The target was an O-methyltransferase from Legionella: MFHNISSAILERMNDLEDRDREEMSGQIEMQHFDKLRQIPPETGRFISLLAATSPKGQWIEIGTSAGYSTLWLTLACMHLKTKITTFELDPKKITLAKKTFASAQVEQYVELVEGNVFDYLTNYQDLSLCFLDTEKELYADCYDIVIRNMVSGGILMADNVISHKSDLQPMIDYALKDARVDSLVVPIGQGILLCRKL

The starting binder was a nanobody of 122 residues: EVQLLESGGGLVQPGGSLRLSCAASEFPIILHAMSWVRQAPGKGPEWVSGITGGGSKTYYADSVKGRFTISRDNSKNTLYLQMNSLRAEDTAVYYCAKTHWLFGRFTTFYYRGQGTLVTVSS

Structure prediction before any mutation:
């Protein structure tokens, strides 16, 4: 996967990484809700590697933003000849994500669903992979629905569980004791809750 | 089946207090966004208060801020609404609901019970 990344994907990843550095450094003044808040490249590599090991089933991402994490997941989609569905509600972020997928030439591997994830999520059955990276108040609700709809051996990765521990601790505690999964917190990037459906 | 059972309503004088309960079955309330919604006679439903899934973040309609407190007991799978300093305009049927938090508000009511009547009257 990582040795044969197309120039189109690399160029778009570099553009988004440059923008992320500018946002983090404060070189661009932005309202909090306008910030993309994308994952670091290390997290992108990690989620792509795990996605490539998932069983057969449907793949979802909750929280597209500008599509940076989605590009990493498309490397696994290309490798396994599958597709990912990604959900985004914010019109400004949807516009950026469409640009990402078009410029990276990955549109055949991605279905962008524009809207409230809760209008759709119950319709996604036989899930084998979920990357959860949305507003933190939605995590626990999404977690329960996704785990219910997941196949045995399916993988849920919830990002930011170390950086946003105070917001996410009740869900993390529930997941660590949830008999439906084996789970741990992985200290990569901003922290990932990794769950495997039993 | 998913069921929500509201209780604790009744007749109370202005300035009085009531505590509403909502017992949930068939889903863990700790993981889901929950709300209280009320409907006064001849009016549409009005969102009153909400609590986010997984966390303890709580939100209130301006009309009830400082008077009402939403809480839950996850071990009893029960949602509460403590209502203090009650006013005549608080008279309504109160429902708990499984909802979604999105963009700083609670929308979409997928499940609600039969409700519990609160009457604030001299």
């Amino acid at each position: 996967m990582f040795h044969n990344i197309s120039s189109a994907i690399l160029e778009r990843m570099n553009d988004l990484e440059d923008r992320d550095r500018e946002e983090m450094s404060g070189q661009i003044e932005m309202q909090h809700f306008d910030k993309l808040r994308q994952i670091p490249p290390e997290t992108g590599r990690f989620i792509s590697l795990l996605a490539a090991t998932s069983p057969k089933g449907q793949w979802i991402e909750i929280g597209t933003s500008a599509g940076y994490s989605t590009l990493w997941l498309t490397l696994a989609c290309m490798h396994l000849k599958t597709k990912i569905t990604t959900f985004e509600l914010d019109p400004k972020k949807i516009t950026l994500a469409k640009k990402t997928f078009a410029s990276a030439q990955v549109e055949q591997y991605v279905e962008l669903v524009e809207g409230n994830v809760f209008d759709y999520l119950t319709n996604y059955q036989d899930l084998s992979l979920c990357f959860l990276d949305t507003e933190k108040e939605l995590y626990a609700d999404c977690y329960d629905i996704v785990i219910r709809n997941m196949v045995s051996g399916g993988i849920l990765m919830a990002d930011n569980v170390i950086s946003h521990k105070s917001d996410l601790q009740p869900m993390i505690d529930y997941a660590l004791k949830d008999a439906r999964v084996d789970s741990l917190v992985v200290p990569i990037g901003q922290g990932i809750l990794l769950c495997r459906k039993l | 089946e998913v069921q929500l059972l509201e209780s604790g309503g009744g007749l109370v004088q202005p300035g009085g207090s009531l505590r509403l309960s909502c017992a949930a079955s068939e889903f863990p309330i700790i993981l889901h966004a929950m709300s209280w919604v009320r409907q006064a006679p001849g009016k549409g439903p009005e969102w009153v208060s909400g609590i986010t899934g997984g966390g303890s973040k709580t939100y209130y309609a301006d009309s009830v801020k400082g008077r009402f407190t939403i809480s839950r007991d996850n071990s009893k799978n029960t949602l509460y609404l403590q209502m203090n300093s009650l006013r005549a305009e608080d008279t309504a049927v109160y429902y708990c609901a499984k909802t979604h938090w999105l963009f700083g508000r609670f929308t979409t009511f997928y499940y609600r019970g039969q409700g519990t009547l609160v009457t604030v009257s001299s």

The site was largely helical, with acidic E137, D141 and D144 set among nonpolar and aromatic residues such as F118, A140, Y143 and Y174. Target loops supplied L89 and N116. The nanobody met this surface with its binding loops, CDR1, CDR2 and CDR3. Numbering runs sequentially along each chain and follows no antibody scheme.

All structures and effects on binding were computed rather than measured. Each candidate was built on and compared with the baseline, the best design up to that point.

## Candidate 1: G53S/K57R

Against the target, G53S/K57R made for a worse predicted binder. In the starting CDR2, G53 had only grazed target E137 and A140, while K57 formed a salt bridge with E137. Arginine kept the positive charge in a bulkier form, and serine added a side chain where there had been none. The candidate could not be placed reliably on the target, and neither swap could be blamed alone. Both were dropped.

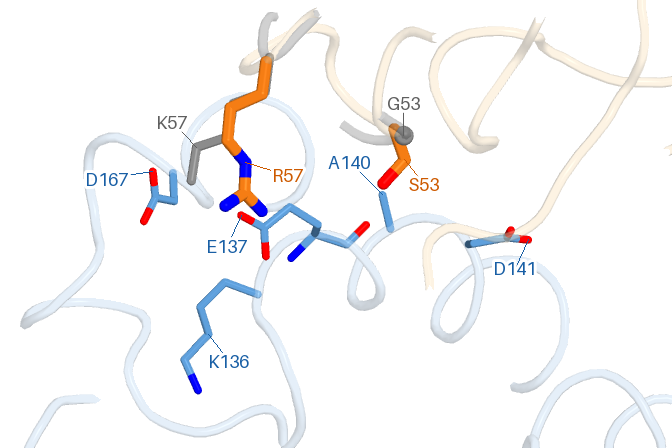
G53S/K57R is laid onto the earlier pose near target E137 and A140, with old side chains gray, new ones orange and target residues blue. These views use one predicted model apiece and draw its polar contacts as dashes; the text follows the consensus of the predictions, so the two can differ.

## Candidate 2: W101F

Scoring W101F suggested better binding to the target. This CDR3 residue lay against target E137 both before and after the swap, but its neighbor L102 gained a contact with target L138. The smaller ring may have let the loop settle more closely while preserving an aromatic face against the glutamate. This candidate became the baseline.

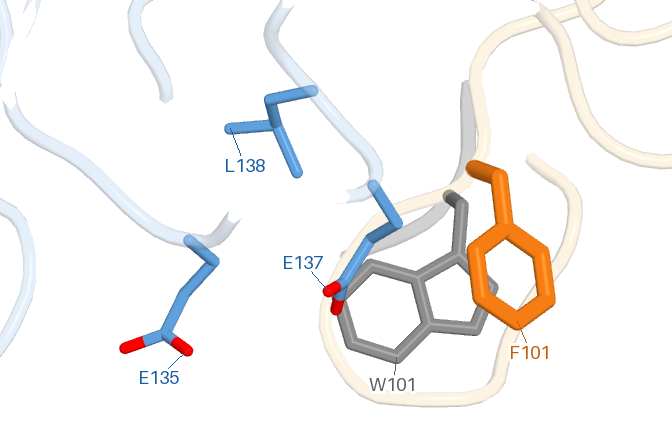
W101F is shown beside target E135, E137 and L138.

## Candidate 3: H100L

Here H100L lowered predicted binding. In CDR3, H100 had rested against target F118 and formed a hydrogen bond with D141. Leucine offered a nonpolar surface but no side-chain hydrogen bonding, a plausible cause of the decline, although no dependable pose emerged to confirm it. The baseline kept H100.

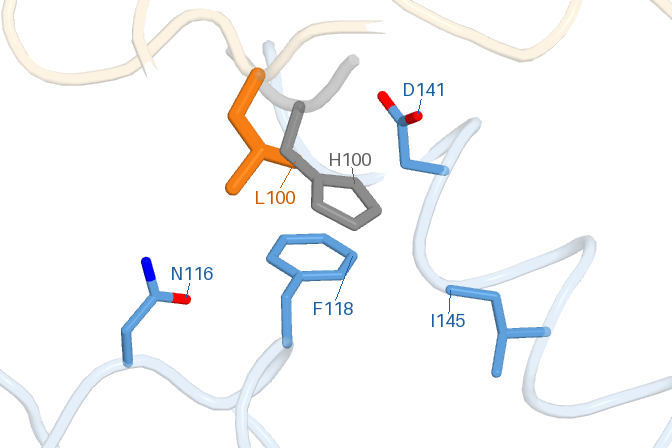
H100L is shown with target N116, F118, D141 and I145.

## Candidate 4: L31I

L31I made for a far worse predicted binder against the target. L31 of CDR1 had nestled among target A140, Y143, D144 and Y174, with its backbone hydrogen-bonded to that of D141. Isoleucine has the same atoms as leucine but branches nearer the backbone, which may have spoiled this close fit. The new pose was uncertain, and the swap was discarded.

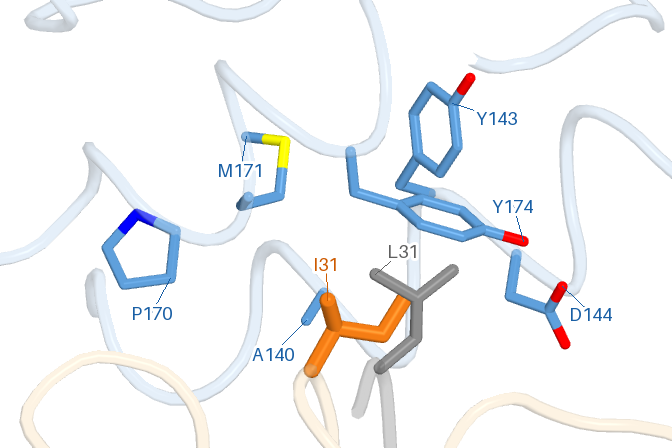
L31I is shown among target A140, Y143, D144 and Y174.

## Candidate 5: H100K

Scoring H100K suggested much poorer binding. A lysine might seem a natural partner for target D141, but the histidine had combined its hydrogen bond to that residue with ring packing against F118. A long, flexible side chain probably could not reproduce that arrangement. The candidate had no well-defined pose, and the baseline stood.

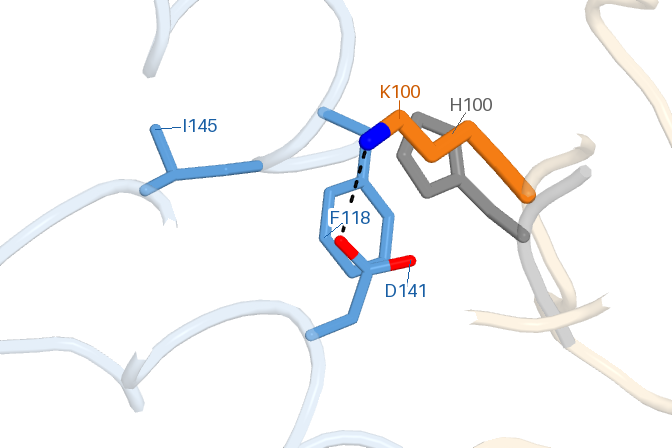
H100K is shown near target F118, D141 and I145.

## Candidate 6: F101L

Here F101L lowered the computed binding. Leucine still lay against target E137, as phenylalanine had, so the contacts alone did not explain the decline. A flat ring may have covered the carbon portion of the glutamate better than a branched side chain could. F101 was retained.

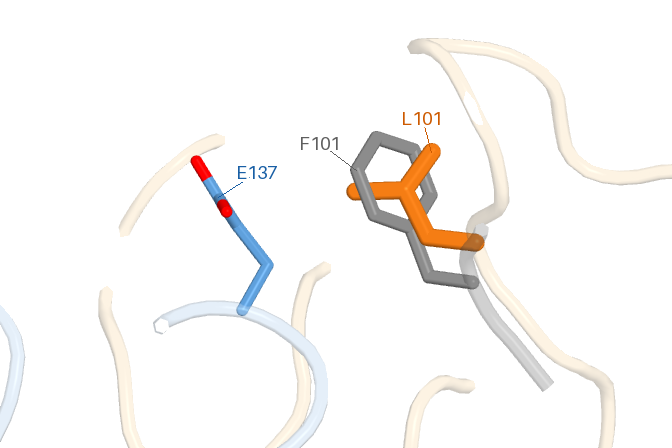
F101L is shown beside target E137.

## Candidate 7: S56G/L102I

Against the target, S56G/L102I made for a better predicted binder. Position 56 in CDR2 had no lasting target contact as either serine or glycine. In CDR3, I102 kept the leucine's contacts with target N116 and L138 and also reached F118. The added nonpolar packing was a plausible source of the gain, but glycine could also have helped by freeing the CDR2 backbone. Both swaps entered the baseline.

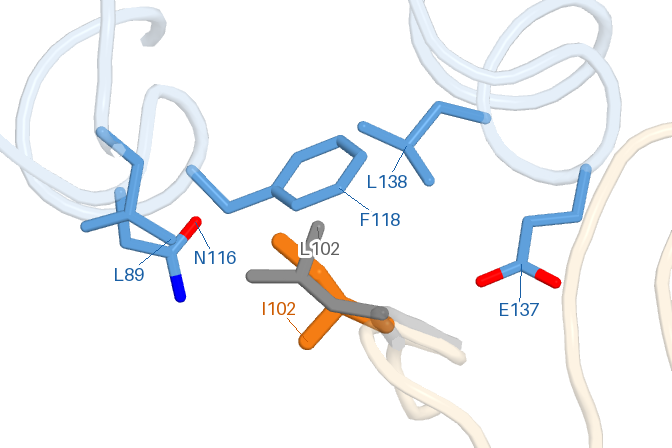
L102I is shown with target L89, N116, F118 and L138.

## Candidate 8: L31W

Scoring L31W suggested far poorer binding to the target. In this baseline, binder L31 was surrounded by target A140, Y143, D144, M171 and Y174. Tryptophan's double ring was probably too large for that space, although without a trustworthy pose any clash remained an inference. Leucine stayed.

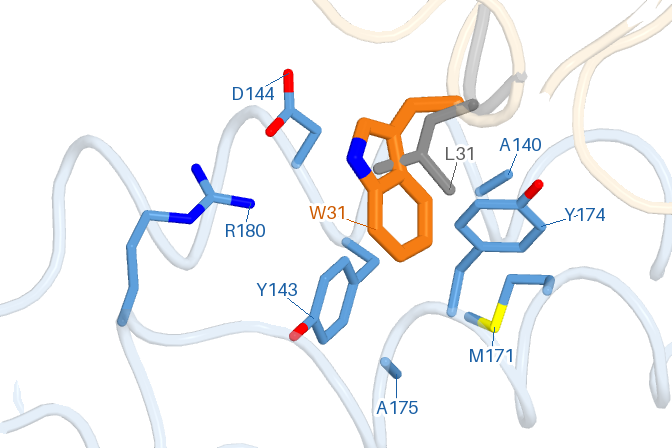
L31W is shown among target A140, Y143, D144, M171 and Y174.

## Candidate 9: H32Y/H100I

Here H32Y/H100I sharply lowered predicted binding. H32 of CDR1 had lain against target D141 and D144 and hydrogen-bonded to both, while H100 also bonded to D141. Tyrosine carried its polar group farther out, and isoleucine had none, so the pair may have dismantled the network around these aspartates. No reliable pose was obtained, and the share of each swap was unknown. Neither was kept.

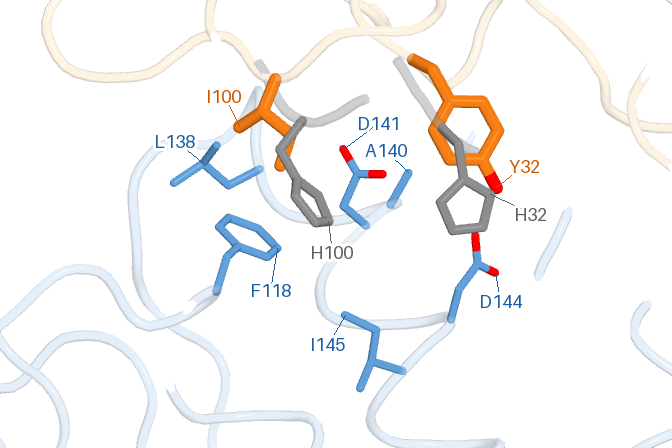
H32Y/H100I is shown with target F118, D141 and D144.

## Candidate 10: L31I

On the baseline that now carried S56G/L102I, L31I again made for a far worse predicted binder. The leucine had still occupied the space lined by target A140, Y143, D144, M171 and Y174, whereas the isoleucine variant could not be positioned with confidence. The repeated result suggested that this spot depended on side-chain shape as well as hydrophobicity. The baseline was unchanged.

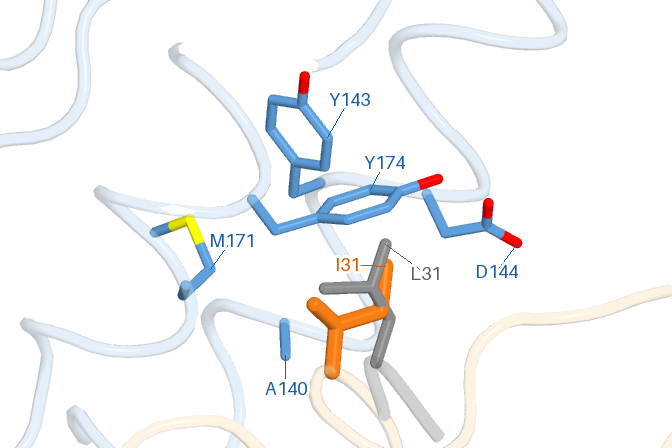
L31I is shown against target A140, Y143, D144, M171 and Y174.

## Candidate 11: H100L

Scoring H100L on the newer baseline suggested much poorer binding. This time there was a pose to inspect. L100 kept its contact with target F118 but lost the hydrogen bond to D141, and binder I102 no longer packed against F118. Nonpolar contact alone therefore seemed insufficient at position 100, and the histidine may also have helped to position the rest of CDR3. It was retained.

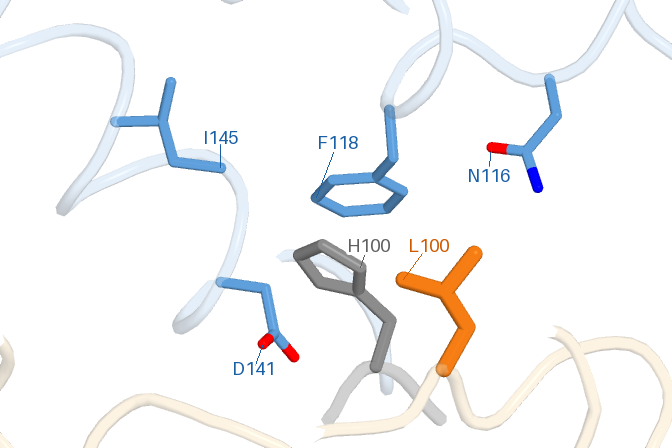
H100L is shown beside target N116, F118, D141 and I145.

## Candidate 12: P28Y/H100W

Here P28Y/H100W greatly lowered modelled binding. P28 had sat against target D144 and Y174, and its rigid ring may have helped shape CDR1. Tryptophan kept an aromatic ring at position 100, but was much bulkier than the histidine that had spanned target F118 and D141. Either enlargement could have been responsible, and the unresolved pose gave no way to tell. Both swaps were set aside.

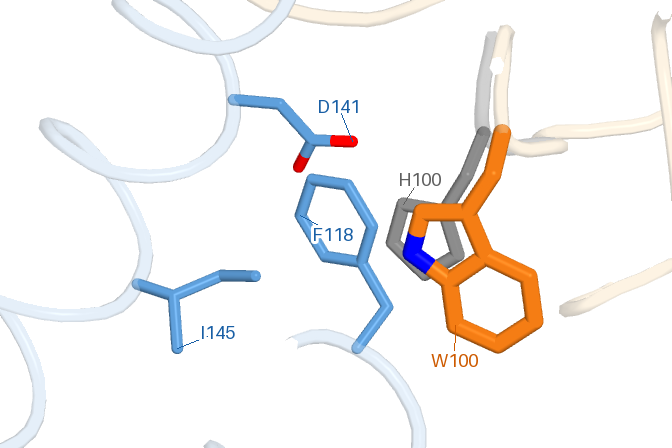
H100W is laid onto the earlier pose near target F118, D141 and I145.

## Candidate 13: G53A/F103M

Against the target, G53A/F103M made for an essentially unchanged binder in the predictions. Alanine at 53 only brushed target A140, as glycine had. In CDR3, M103 preserved the contact with target L89, although the backbone hydrogen bond that F103 had made to E137 disappeared. Both swaps may have been tolerated, or their effects may have offset each other. The baseline kept G53 and F103.

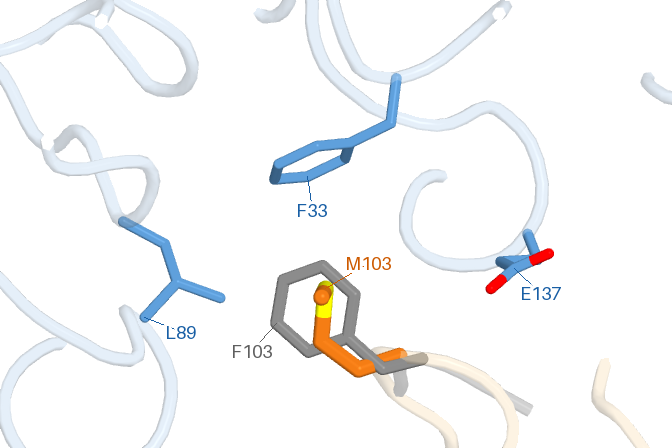
F103M is shown with target F33, L89 and E137.

## Candidate 14: F101H

Scoring F101H suggested poorer binding to the target. Histidine stayed against target E137 and added a hydrogen bond to it. Binder K57 gained a salt bridge and Y59 a hydrogen bond to the same glutamate, while I30 reached target P170. However, binder E26 lost its backbone hydrogen bond to target R148, and H32 no longer packed against D141.

Polar groups must shed water to pair with each other, so the new bonds may have yielded too little to cover the losses in CDR1. F101 remained in the baseline.

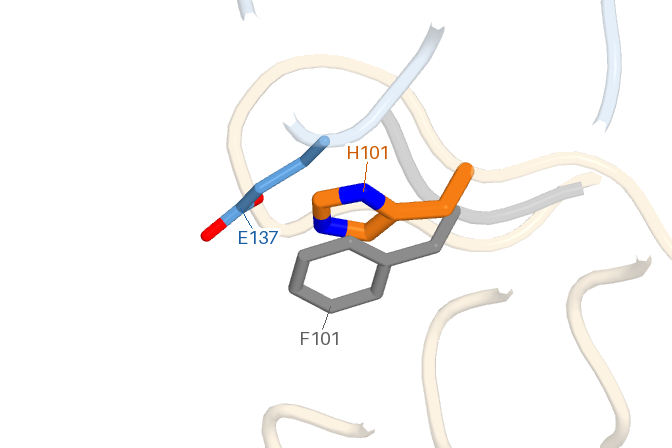
F101H is shown next to target E137.

## Candidate 15: G55V/F103H

Here G55V/F103H raised predicted binding. G55 in CDR2 had scarcely reached target D167 and P170, whereas valine packed against both. H103 maintained the contact with target L89 but lacked the earlier backbone hydrogen bond to E137. The valine's new packing offered the simplest explanation, though neither swap was tested alone. Both were carried into the baseline.

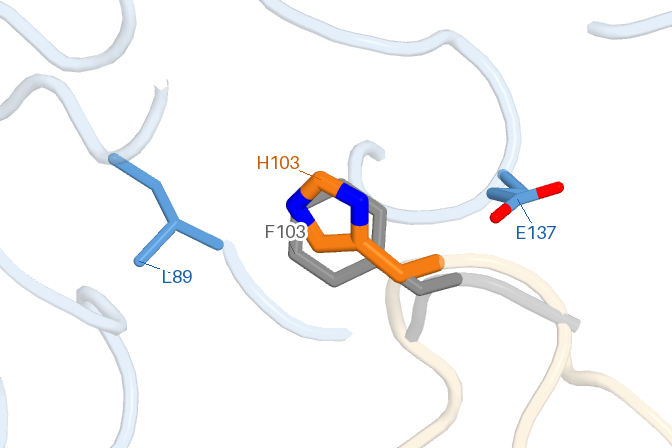
F103H is shown with target L89 and E137.

## Candidate 16: G53Y/T107Q

G53Y/T107Q made for a far worse predicted binder against the target. Where G53 had only skimmed target A140, tyrosine pressed against A140 and P170 and hydrogen-bonded to the backbone of D167. Meanwhile, binder V55 lost its packing against D167 and P170, L31 lost its backbone hydrogen bond with target D141, and binder K98 came near the like-charged target R148. In CDR3, T107 had lightly touched target N116, while Q107 made no consistent contact.

The large tyrosine may have wedged the binder out of position, though a contribution from T107Q could not be excluded. Neither swap was kept.

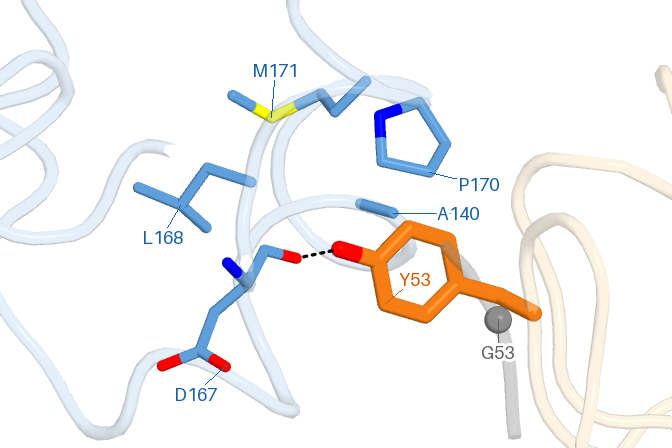
G53Y is shown near target A140, D167 and P170.

## The final design and the target's preferences

The best design overall combined G55V/S56G/W101F/L102I/F103H. It was predicted to bind far better than the starting nanobody, and its interface was modelled with confidence.

Its sequence was: EVQLLESGGGLVQPGGSLRLSCAASEFPIILHAMSWVRQAPGKGPEWVSGITGGVGKTYYADSVKGRFTISRDNSKNTLYLQMNSLRAEDTAVYYCAKTHFIHGRFTTFYYRGQGTLVTVSS

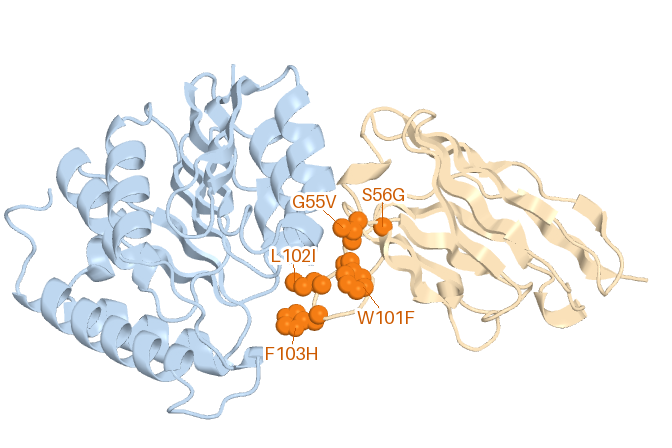
The whole final complex is shown with the target pale blue, the binder pale orange and the side chains that differ from the start as orange spheres.

The predictions favored an interface built around binder L31, H32 and H100. Position 31 called for leucine among target A140, Y143, D144 and Y174, where both isoleucine and tryptophan fared far worse. Position 100 called for histidine, a compact ring able to lie against F118 while hydrogen-bonding to D141. H32 engaged D141 and D144, and P28 and I30 covered Y174, though none of these three binder residues was varied alone.

Around this core, the predictions preferred phenylalanine at 101, against target E137, to tryptophan, leucine or histidine. They also favored isoleucine at 102, beside target L89, N116 and L138, and valine at 55, against D167 and P170, each as part of a paired swap. Position 103 appeared more permissive, since phenylalanine, methionine and histidine all reached L89.

The changes to avoid, on this computed evidence, were reshaping L31, replacing H100 with a simply nonpolar or charged side chain, and probably adding bulk at 53. New hydrogen bonds did not improve predicted binding when they came with the loss of established CDR1 contacts.